A methionine sits on a strand of the target, a DUF2173 family protein from Pseudomonadota, with an arginine-bearing loop and a helix nearby. The binder is a nanobody, numbered sequentially along its chain. All structures and binding outcomes here are computer predictions, not measurements.

Target: MSLKKILVLDGVMTVCRFRDDGVVMEAEGQLSPELMTRLAKFAQWYRRMVSGNTDLLSLFSQMRGWSPSQGWIVRGAETTVCSVGNTVCLVENADASLNQIMQALAEAAHE

Starting nanobody: EVQLVESGGGLVQAGGSLRLSCVASGIDFDDDGLAWYRQPPGNERDWVATIADDDPNYADSVKGRFTVSRDNAKNTLYLQMNSLEPEDTATYYCWDQDYLIWGQGTLVTVSS

Modelled complex:
Amino acid sequence: MSLKKILVLDGVMTVCRFRDDGVVMEAEGQLSPELMTRLAKFAQWYRRMVSGNTDLLSLFSQMRGWSPSQGWIVRGAETTVCSVGNTVCLVENADASLNQIMQALAEAAHE
Amino acid sequence: EVQLVESGGGLVQAGGSLRLSCVASGIDFDDDGLAWYRQPPGNERDWVATIADDDPNYADSVKGRFTVSRDNAKNTLYLQMNSLEPEDTATYYCWDQDYLIWGQGTLVTVSS
Repeated sequence: MSLKKILVLDGVMTVCRFRDDGVVMEAEGQLSPELMTRLAKFAQWYRRMVSGNTDLLSLFSQMRGWSPSQGWIVRGAETTVCSVGNTVCLVENADASLNQIMQALAEAAHE
Repeated sequence: EVQLVESGGGLVQAGGSLRLSCVASGIDFDDDGLAWYRQPPGNERDWVATIADDDPNYADSVKGRFTVSRDNAKNTLYLQMNSLEPEDTATYYCWDQDYLIWGQGTLVTVSS
């Protein structure tokens, strides 16, 4: 799935695909390349942290389906960072449909 | 002092080819993630291509026409640009993702 299809969703400011080592391999949007690189490295680190804690979520909830993690969302006051797999985007909260965005990220991760 | 220096830009007719080079000094590229960006006149910088190790990736607008490669022995990143179109007119910049540094840029002008 092209990252341009994610970029056109309401609220999405930038989207990038990164390697497991945090190198940006594909990028769309107007965020500076420096900030895209920082976003990708944050996403790489955060994915590892989330993945390392899925057993705790399973134990707490007594539910399966947390391992492996299907993605994550960090919601700030004005912007949100969303990721599935090795695709991450930065989203402006006011206009966003997070369900649509997470579905699109999941399709990109499947590809 | 760390520098990336692009060269190889110029004026070329549509359908032509150019090869851009980016030479690093003060650092070694090693296994750094390297990219080319371009800034069309009056616009922001757009991603063109990335190479990590031997794994290149390209923007849809340049796939099949541009080839990114690296020669670590010469500490140089390359961009081979074929079948150039007027829409490829831009200043092309080398980007090292590990050191977060840019080159000065090299201008490519494609006339119709």

Each step mutates the binder and compares it with the parent sequence, the best so far, which changes only where stated.

## Step 1: CDR2

Problem: Ala52 rests against target Arg19 and Val23. Is the Ala52→Tyr variant predicted to bind less well than the parent sequence?

Solution: Yes, far less well. No reliable pose emerges; the ring may be hard to accommodate here.

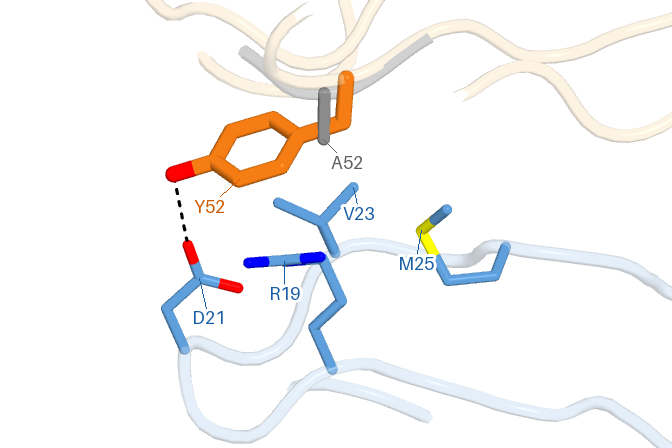
Ala52→Tyr near Arg19 and Val23, with the old side chain gray, the new one orange and target residues blue. Throughout, dashed lines are the polar contacts of just the one model drawn; the text counts only contacts that most of the models share.

## Step 2: CDR1 and CDR3

Problem: Gly33 grazes target Val23, and Trp95 lies against helical Pro33 and Glu34. Would Gly33→Asp with Trp95→Ile improve the binder?

Solution: Probably not; predicted binding is far worse, and placement is uncertain. Charge beside valine or the lost aromatic surface could be responsible.

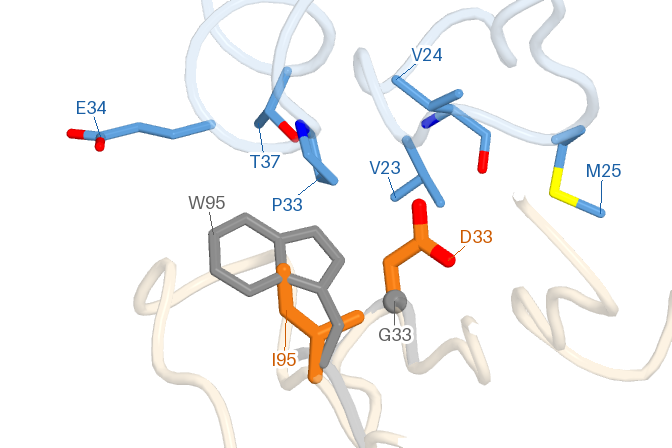
Gly33→Asp and Trp95→Ile, overlaid on the parent pose, near target Val23, Pro33 and Glu34.

## Step 3: CDR2

Problem: Ala52 contacts target Arg19 and Val23, while Asp55 brushes Arg19 and Met25. Would you keep Ala52→Pro with Asp55→Glu?

Solution: Drop them; predicted binding suffers. Proline may distort the loop, but no dependable pose shows which mutation matters.

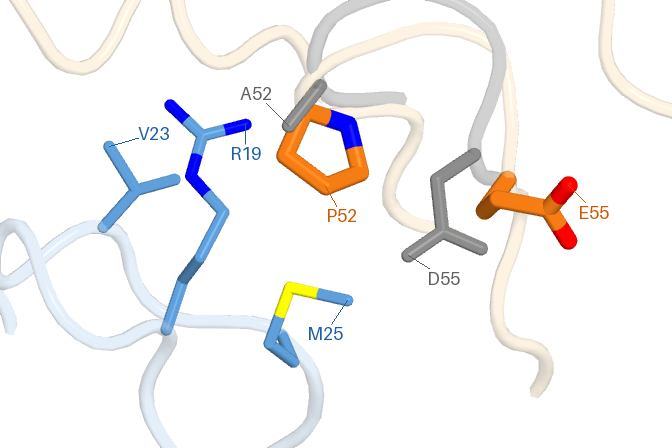
Ala52→Pro and Asp55→Glu near target Arg19, Val23 and Met25.

## Step 4: CDR2 and CDR3

Problem: Asp53 forms a salt bridge with target Arg19, and Leu100 touches Thr37. What would you expect from Asp53→Phe with Leu100→Ile?

Solution: Expect roughly unchanged binding. Phe53 has no lasting contact, and Ile100 meets target Glu34. Binder Asp55 takes over the salt bridge, probably compensating.

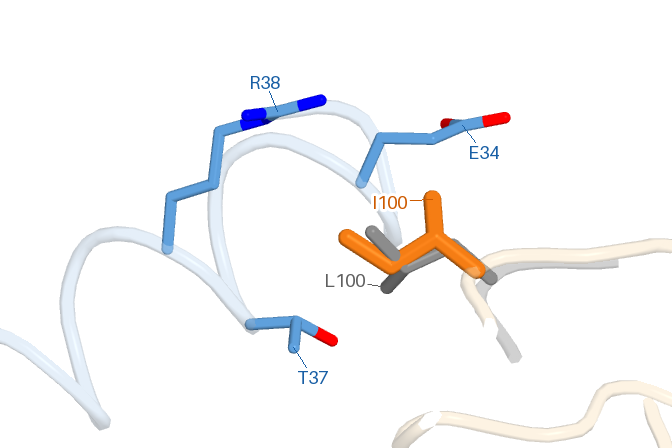
Leu100→Ile near target Glu34 and Thr37.

## Step 5: CDR2

Problem: Thr50 lies against target Met25, and Ala52 against Arg19 and Val23. Is Thr50→Gly with Ala52→Val bad news?

Solution: Yes, predicted binding falls sharply, with no settled pose. Glycine may leave the methionine uncovered, or branched valine may fit poorly.

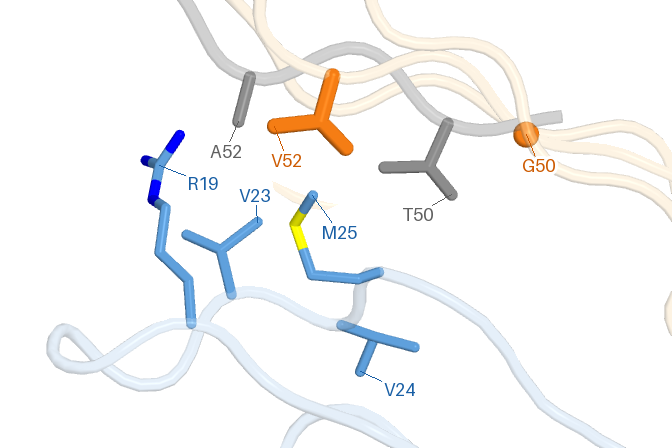
Thr50→Gly and Ala52→Val near target Arg19, Val23 and Met25.

## Step 6: CDR2

Problem: Ala52 touches target Arg19 and Val23; Asp55 skims Arg19 and Met25. Does Ala52→Arg with Asp55→Trp weaken predicted binding?

Solution: Yes, greatly, and the pose becomes unreliable. Adding positive charge and removing an acid plausibly repels target Arg19.

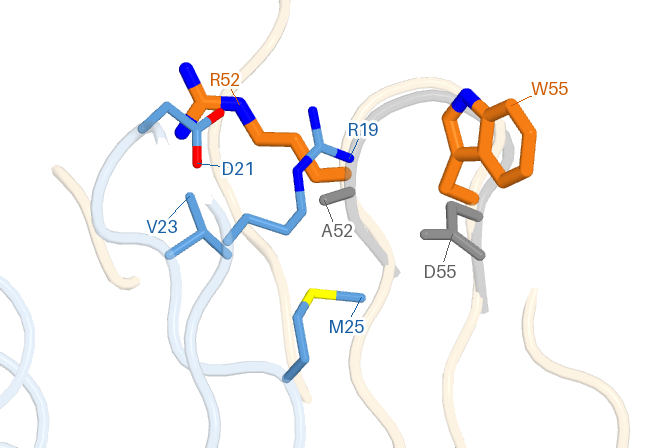
Ala52→Arg and Asp55→Trp near target Arg19, Val23 and Met25.

## Step 7: CDR2 and CDR3

Problem: Asp53 pairs with target Arg19, and Leu100 contacts Thr37. Would Asp53→Glu with Leu100→Val improve the binder?

Solution: Probably not; predicted binding looks unchanged. Val100 meets target Glu34. Both Glu53 and binder Asp55 pair with Arg19, a gain perhaps offset by Glu53 approaching the target's acidic Asp21.

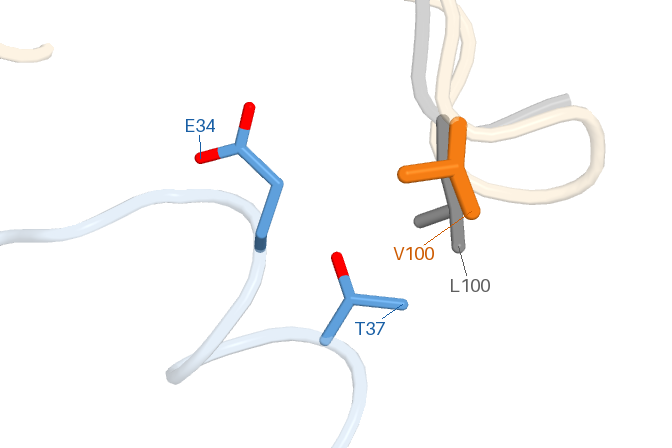
Leu100→Val near target Glu34 and Thr37.

## Step 8: CDR2

Problem: Thr50 and Asn57 both touch target Met25, and Asn57 hydrogen-bonds to its backbone. Would you keep Thr50→Tyr with Asn57→Arg?

Solution: Drop them; predicted binding suffers badly. No credible pose appears, perhaps because two large side chains crowd the strand.

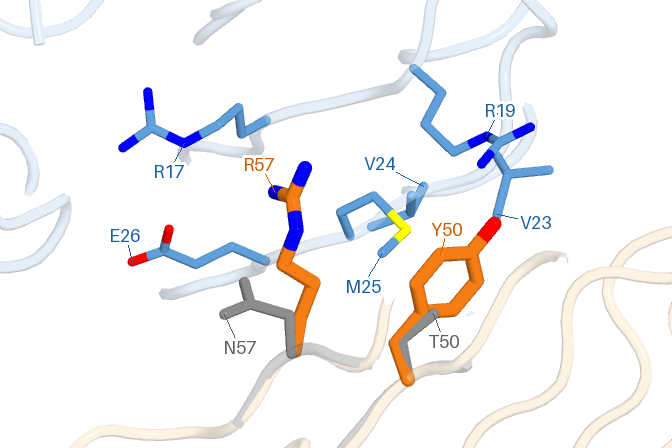
Thr50→Tyr and Asn57→Arg, overlaid on the parent pose, near target Met25 and Glu26.

## Step 9: CDR1

Problem: Gly33 only just reaches target Val23. What would you expect from Gly33→Ile?

Solution: Expect much weaker binding, with no trustworthy pose. Isoleucine suits valine chemically, but probably needs more room than this position offers.

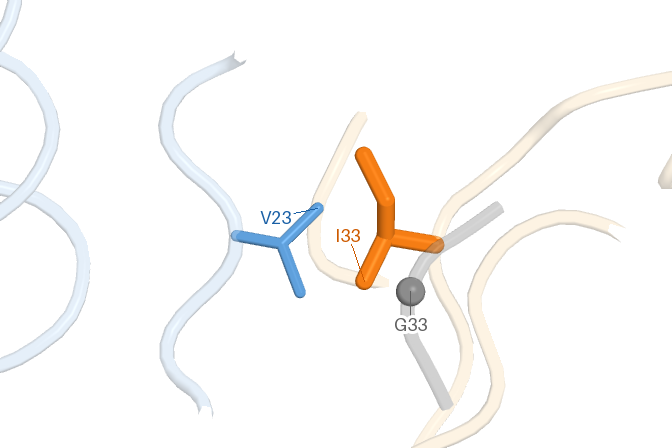
Gly33→Ile near target Val23.

## Step 10: CDR1 and CDR2

Problem: Gly33 grazes target Val23, and Asp55 brushes Arg19 and Met25. Is Gly33→Ser with Asp55→Gly bad news?

Solution: Yes, predicted binding drops steeply, and placement is unresolved. A hydroxyl beside valine or the missing acid near arginine could explain it.

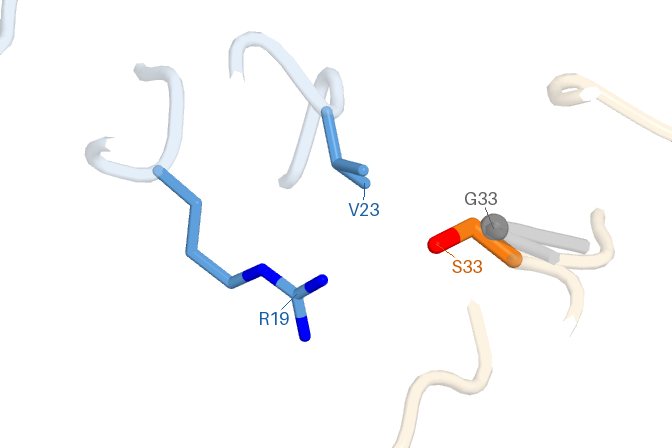
Gly33→Ser near target Arg19 and Val23.

## Step 11: CDR3

Problem: Gln97 lies against target Val23 and Val24 and hydrogen-bonds to the Val24 backbone. Is the Gln97→Arg variant predicted to bind less well?

Solution: Yes, far less well, with no convincing pose. Arginine probably cannot reproduce the neutral amide's fit against the backbone.

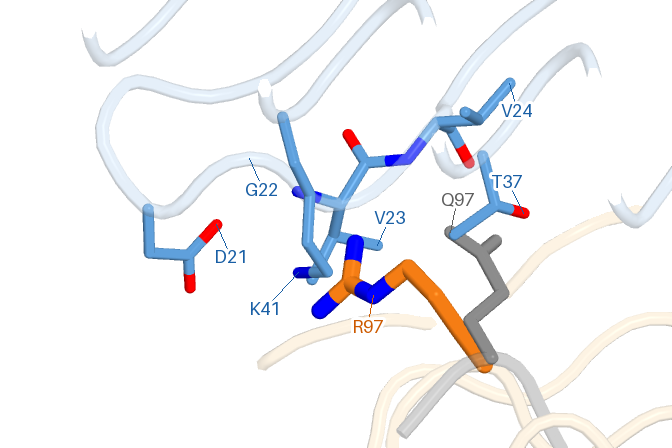
Gln97→Arg, overlaid on the parent pose, near target Val23 and Val24.

## Step 12: CDR2

Problem: Asn57 touches target Met25 and hydrogen-bonds to its backbone. Would Asn57→Ala improve the binder?

Solution: Probably, yes; predicted binding is far better, and this becomes the parent sequence. Ala57 still touches Met25, binder Thr50 now makes the backbone bond, and binder Asp60 bonds to target Ser2. The smaller side chain may let the surfaces settle together, so a hydrogen bond can be worth giving up.

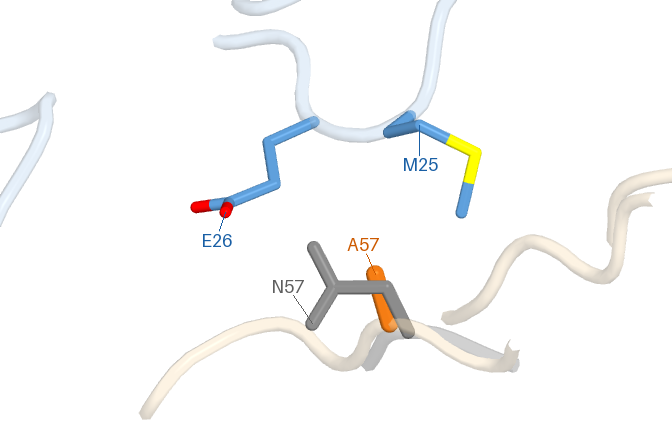
Asn57→Ala near target Met25 and Glu26.

## Step 13: CDR1

Problem: Asp30 has no persistent target contact, and Gly33 grazes target Val23. Would you keep Asp30→Lys with Gly33→Ala?

Solution: Keep them; predicted binding improves, and both enter the parent sequence. Lys30 makes no steady contact, and Ala33 still only grazes Val23. Binder Gln97 gains target Thr37, while binder Ala52 stops packing against Arg19. These contacts do not clearly explain the gain or credit either mutation.

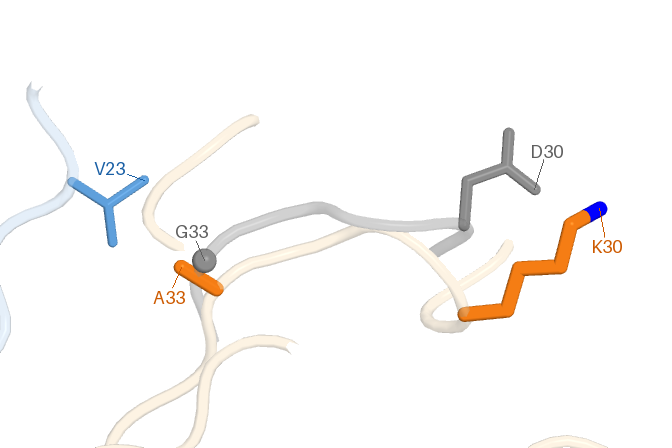
Asp30→Lys and Gly33→Ala, with target Val23.

## Step 14: CDR2 and CDR3

Problem: Ala52 now touches target Met25, and Leu100 spans Glu34 and Thr37. What would you expect from Ala52→Asp with Leu100→Asn?

Solution: Expect much weaker binding. Asp52 pairs with target Arg19 but approaches Asp21, and binder Asp55 replaces Asp53 in salt bridging. Asn100 and binder Gln97 lose target Thr37, and binder Trp95 loses Glu34. Repulsion and a loosened hold on the helix may both contribute.

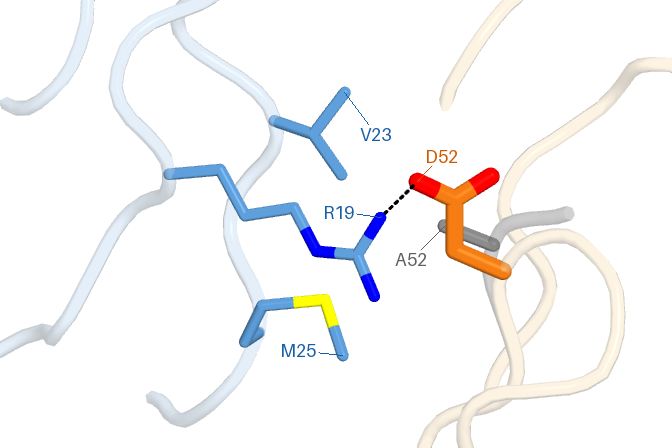
Ala52→Asp near target Arg19, Val23 and Met25.

## Step 15: CDR3

Problem: Leu100 rests on target Glu34 and Thr37. Is Leu100→Met bad news?

Solution: No, the predicted effect is neutral. Met100 touches the same residues, so one flexible nonpolar side chain apparently substitutes for another.

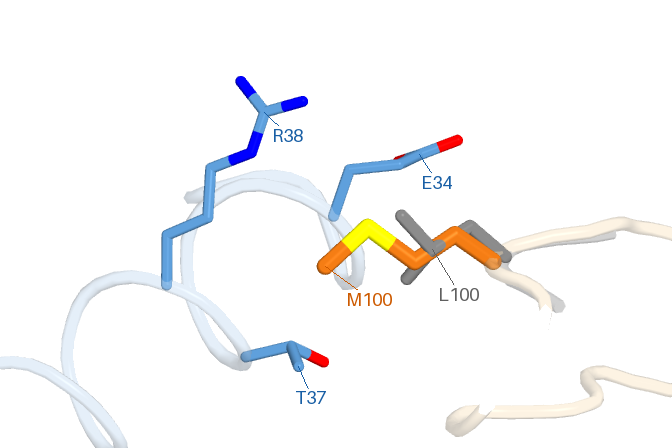
Leu100→Met near target Glu34 and Thr37.

## Step 16: CDR2

Problem: Thr50 touches target Met25 and bonds to its backbone; Asp53 pairs with Arg19. Does Thr50→Pro with Asp53→Glu weaken predicted binding?

Solution: Yes, greatly. Pro50 keeps the contact but loses the bond, and binder Ala52 and Ala57 leave Met25. Glu53 scarcely reaches Arg19, though binder Asp55 pairs with it, and binder Asp46 nears the like-charged target Glu28. Since Glu53 was tolerated in step 7, proline is the likelier cause.

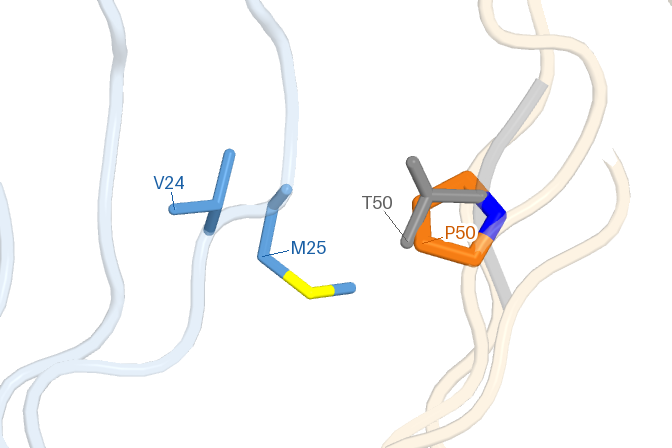
Thr50→Pro near target Val24 and Met25.

## Step 17: CDR2 and CDR3

Problem: Pro56 brushes target Met25, and Leu100 lies against Glu34 and Thr37. Would Pro56→Thr with Leu100→Gln improve the binder?

Solution: Probably, yes; predicted binding improves, and both join the parent sequence. Thr56 still brushes Met25, while Gln100 keeps leucine's contacts and hydrogen-bonds to Thr37. Binder Asp55 and Ala57 gain target Arg19 and Glu26 respectively, though binder Ala52 leaves Met25 and Gln97 leaves Thr37. The new bond or a more flexible CDR2 may help; neither mutation is tested alone.

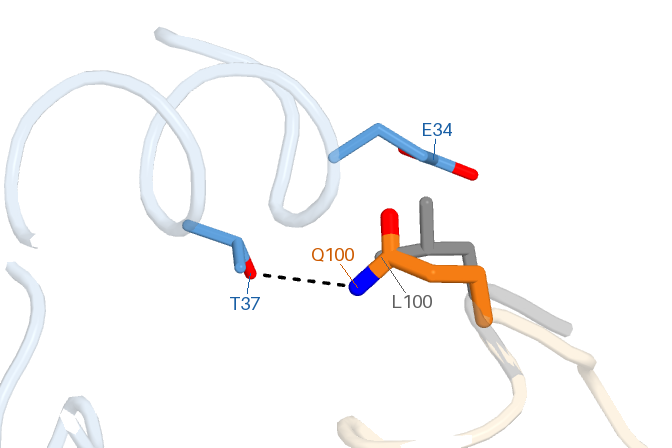
Leu100→Gln near target Glu34 and Thr37.

## Step 18: CDR2

Problem: Ala52 now makes a backbone hydrogen bond with target Arg19. Would you keep Ala52→Trp?

Solution: Drop it; predicted binding suffers. Trp52 lies against Arg19 and Val23, but the backbone bond and binder Asp53's salt bridge disappear. The ring probably disturbs these polar contacts. Size alone is not the explanation, since tyrosine costs more in an earlier parent sequence.

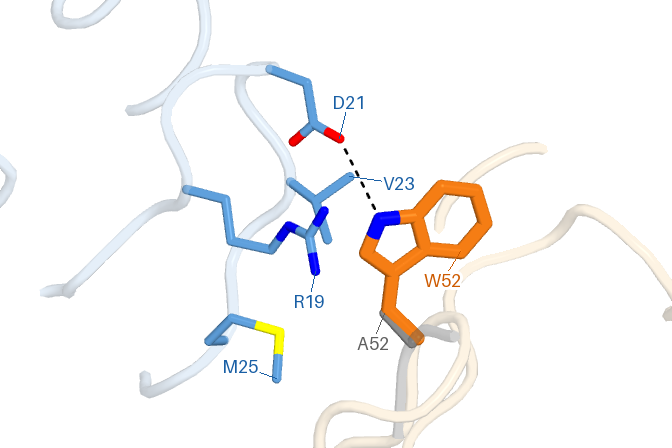
Ala52→Trp near target Arg19 and Val23.

## Step 19: CDR2 and CDR3

Problem: Asp53 pairs with target Arg19; Gln97 touches Val23 and Val24 and bonds to the Val24 backbone. What would you expect from Asp53→Gln with Gln97→Val?

Solution: Expect much weaker binding, with no reliable pose. Valine's side chain cannot hydrogen-bond, and steps 4 and 11 suggest that losing Gln97 matters more than losing Asp53.

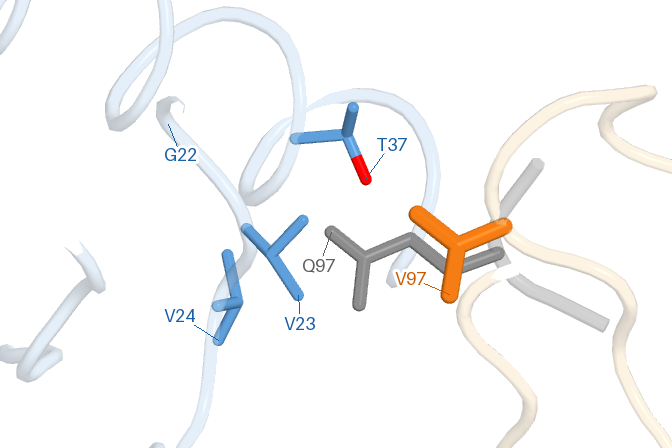
Gln97→Val near target Val23 and Val24.

## What this target wants

The best design comes from step 17 and carries Asp30→Lys, Gly33→Ala, Pro56→Thr, Asn57→Ala and Leu100→Gln. Its modelled interface is confident, and its predicted binding is far better than at the start.

Final nanobody: EVQLVESGGGLVQAGGSLRLSCVASGIDFKDDALAWYRQPPGNERDWVATIADDDTAYADSVKGRFTVSRDNAKNTLYLQMNSLEPEDTATYYCWDQDYQIWGQGTLVTVSS

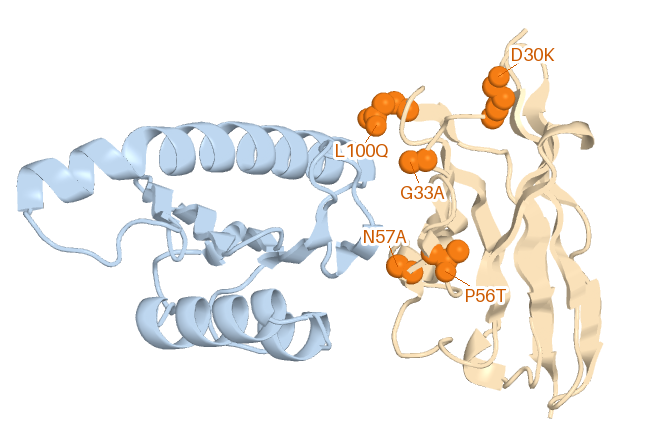
The final complex, with the target pale blue, the binder pale orange and the mutated side chains as orange spheres.

Along the target's strand, the predictions favor compact side chains: binder Ala57 against Met25 and Thr50 bonding to its backbone. Binder Gln97 supplies an amide for the backbone of target Val24, and alanines at 33 and 52 suit the loop holding Val23 and Arg19. That arginine favors an acidic partner at binder position 53 or 55, kept clear of target Asp21.

On the helix, binder Tyr37, Trp95 and Trp102 cover target Pro33, although none is tested alone. Binder position 100 tolerates several nonpolar side chains, and glutamine there adds a hydrogen bond to target Thr37.

The predictions argue against replacing Thr50, Ala52 or Gln97, going beyond alanine in size at binder position 33, or bringing positive charge toward target Arg19, though much of this evidence comes from paired mutations.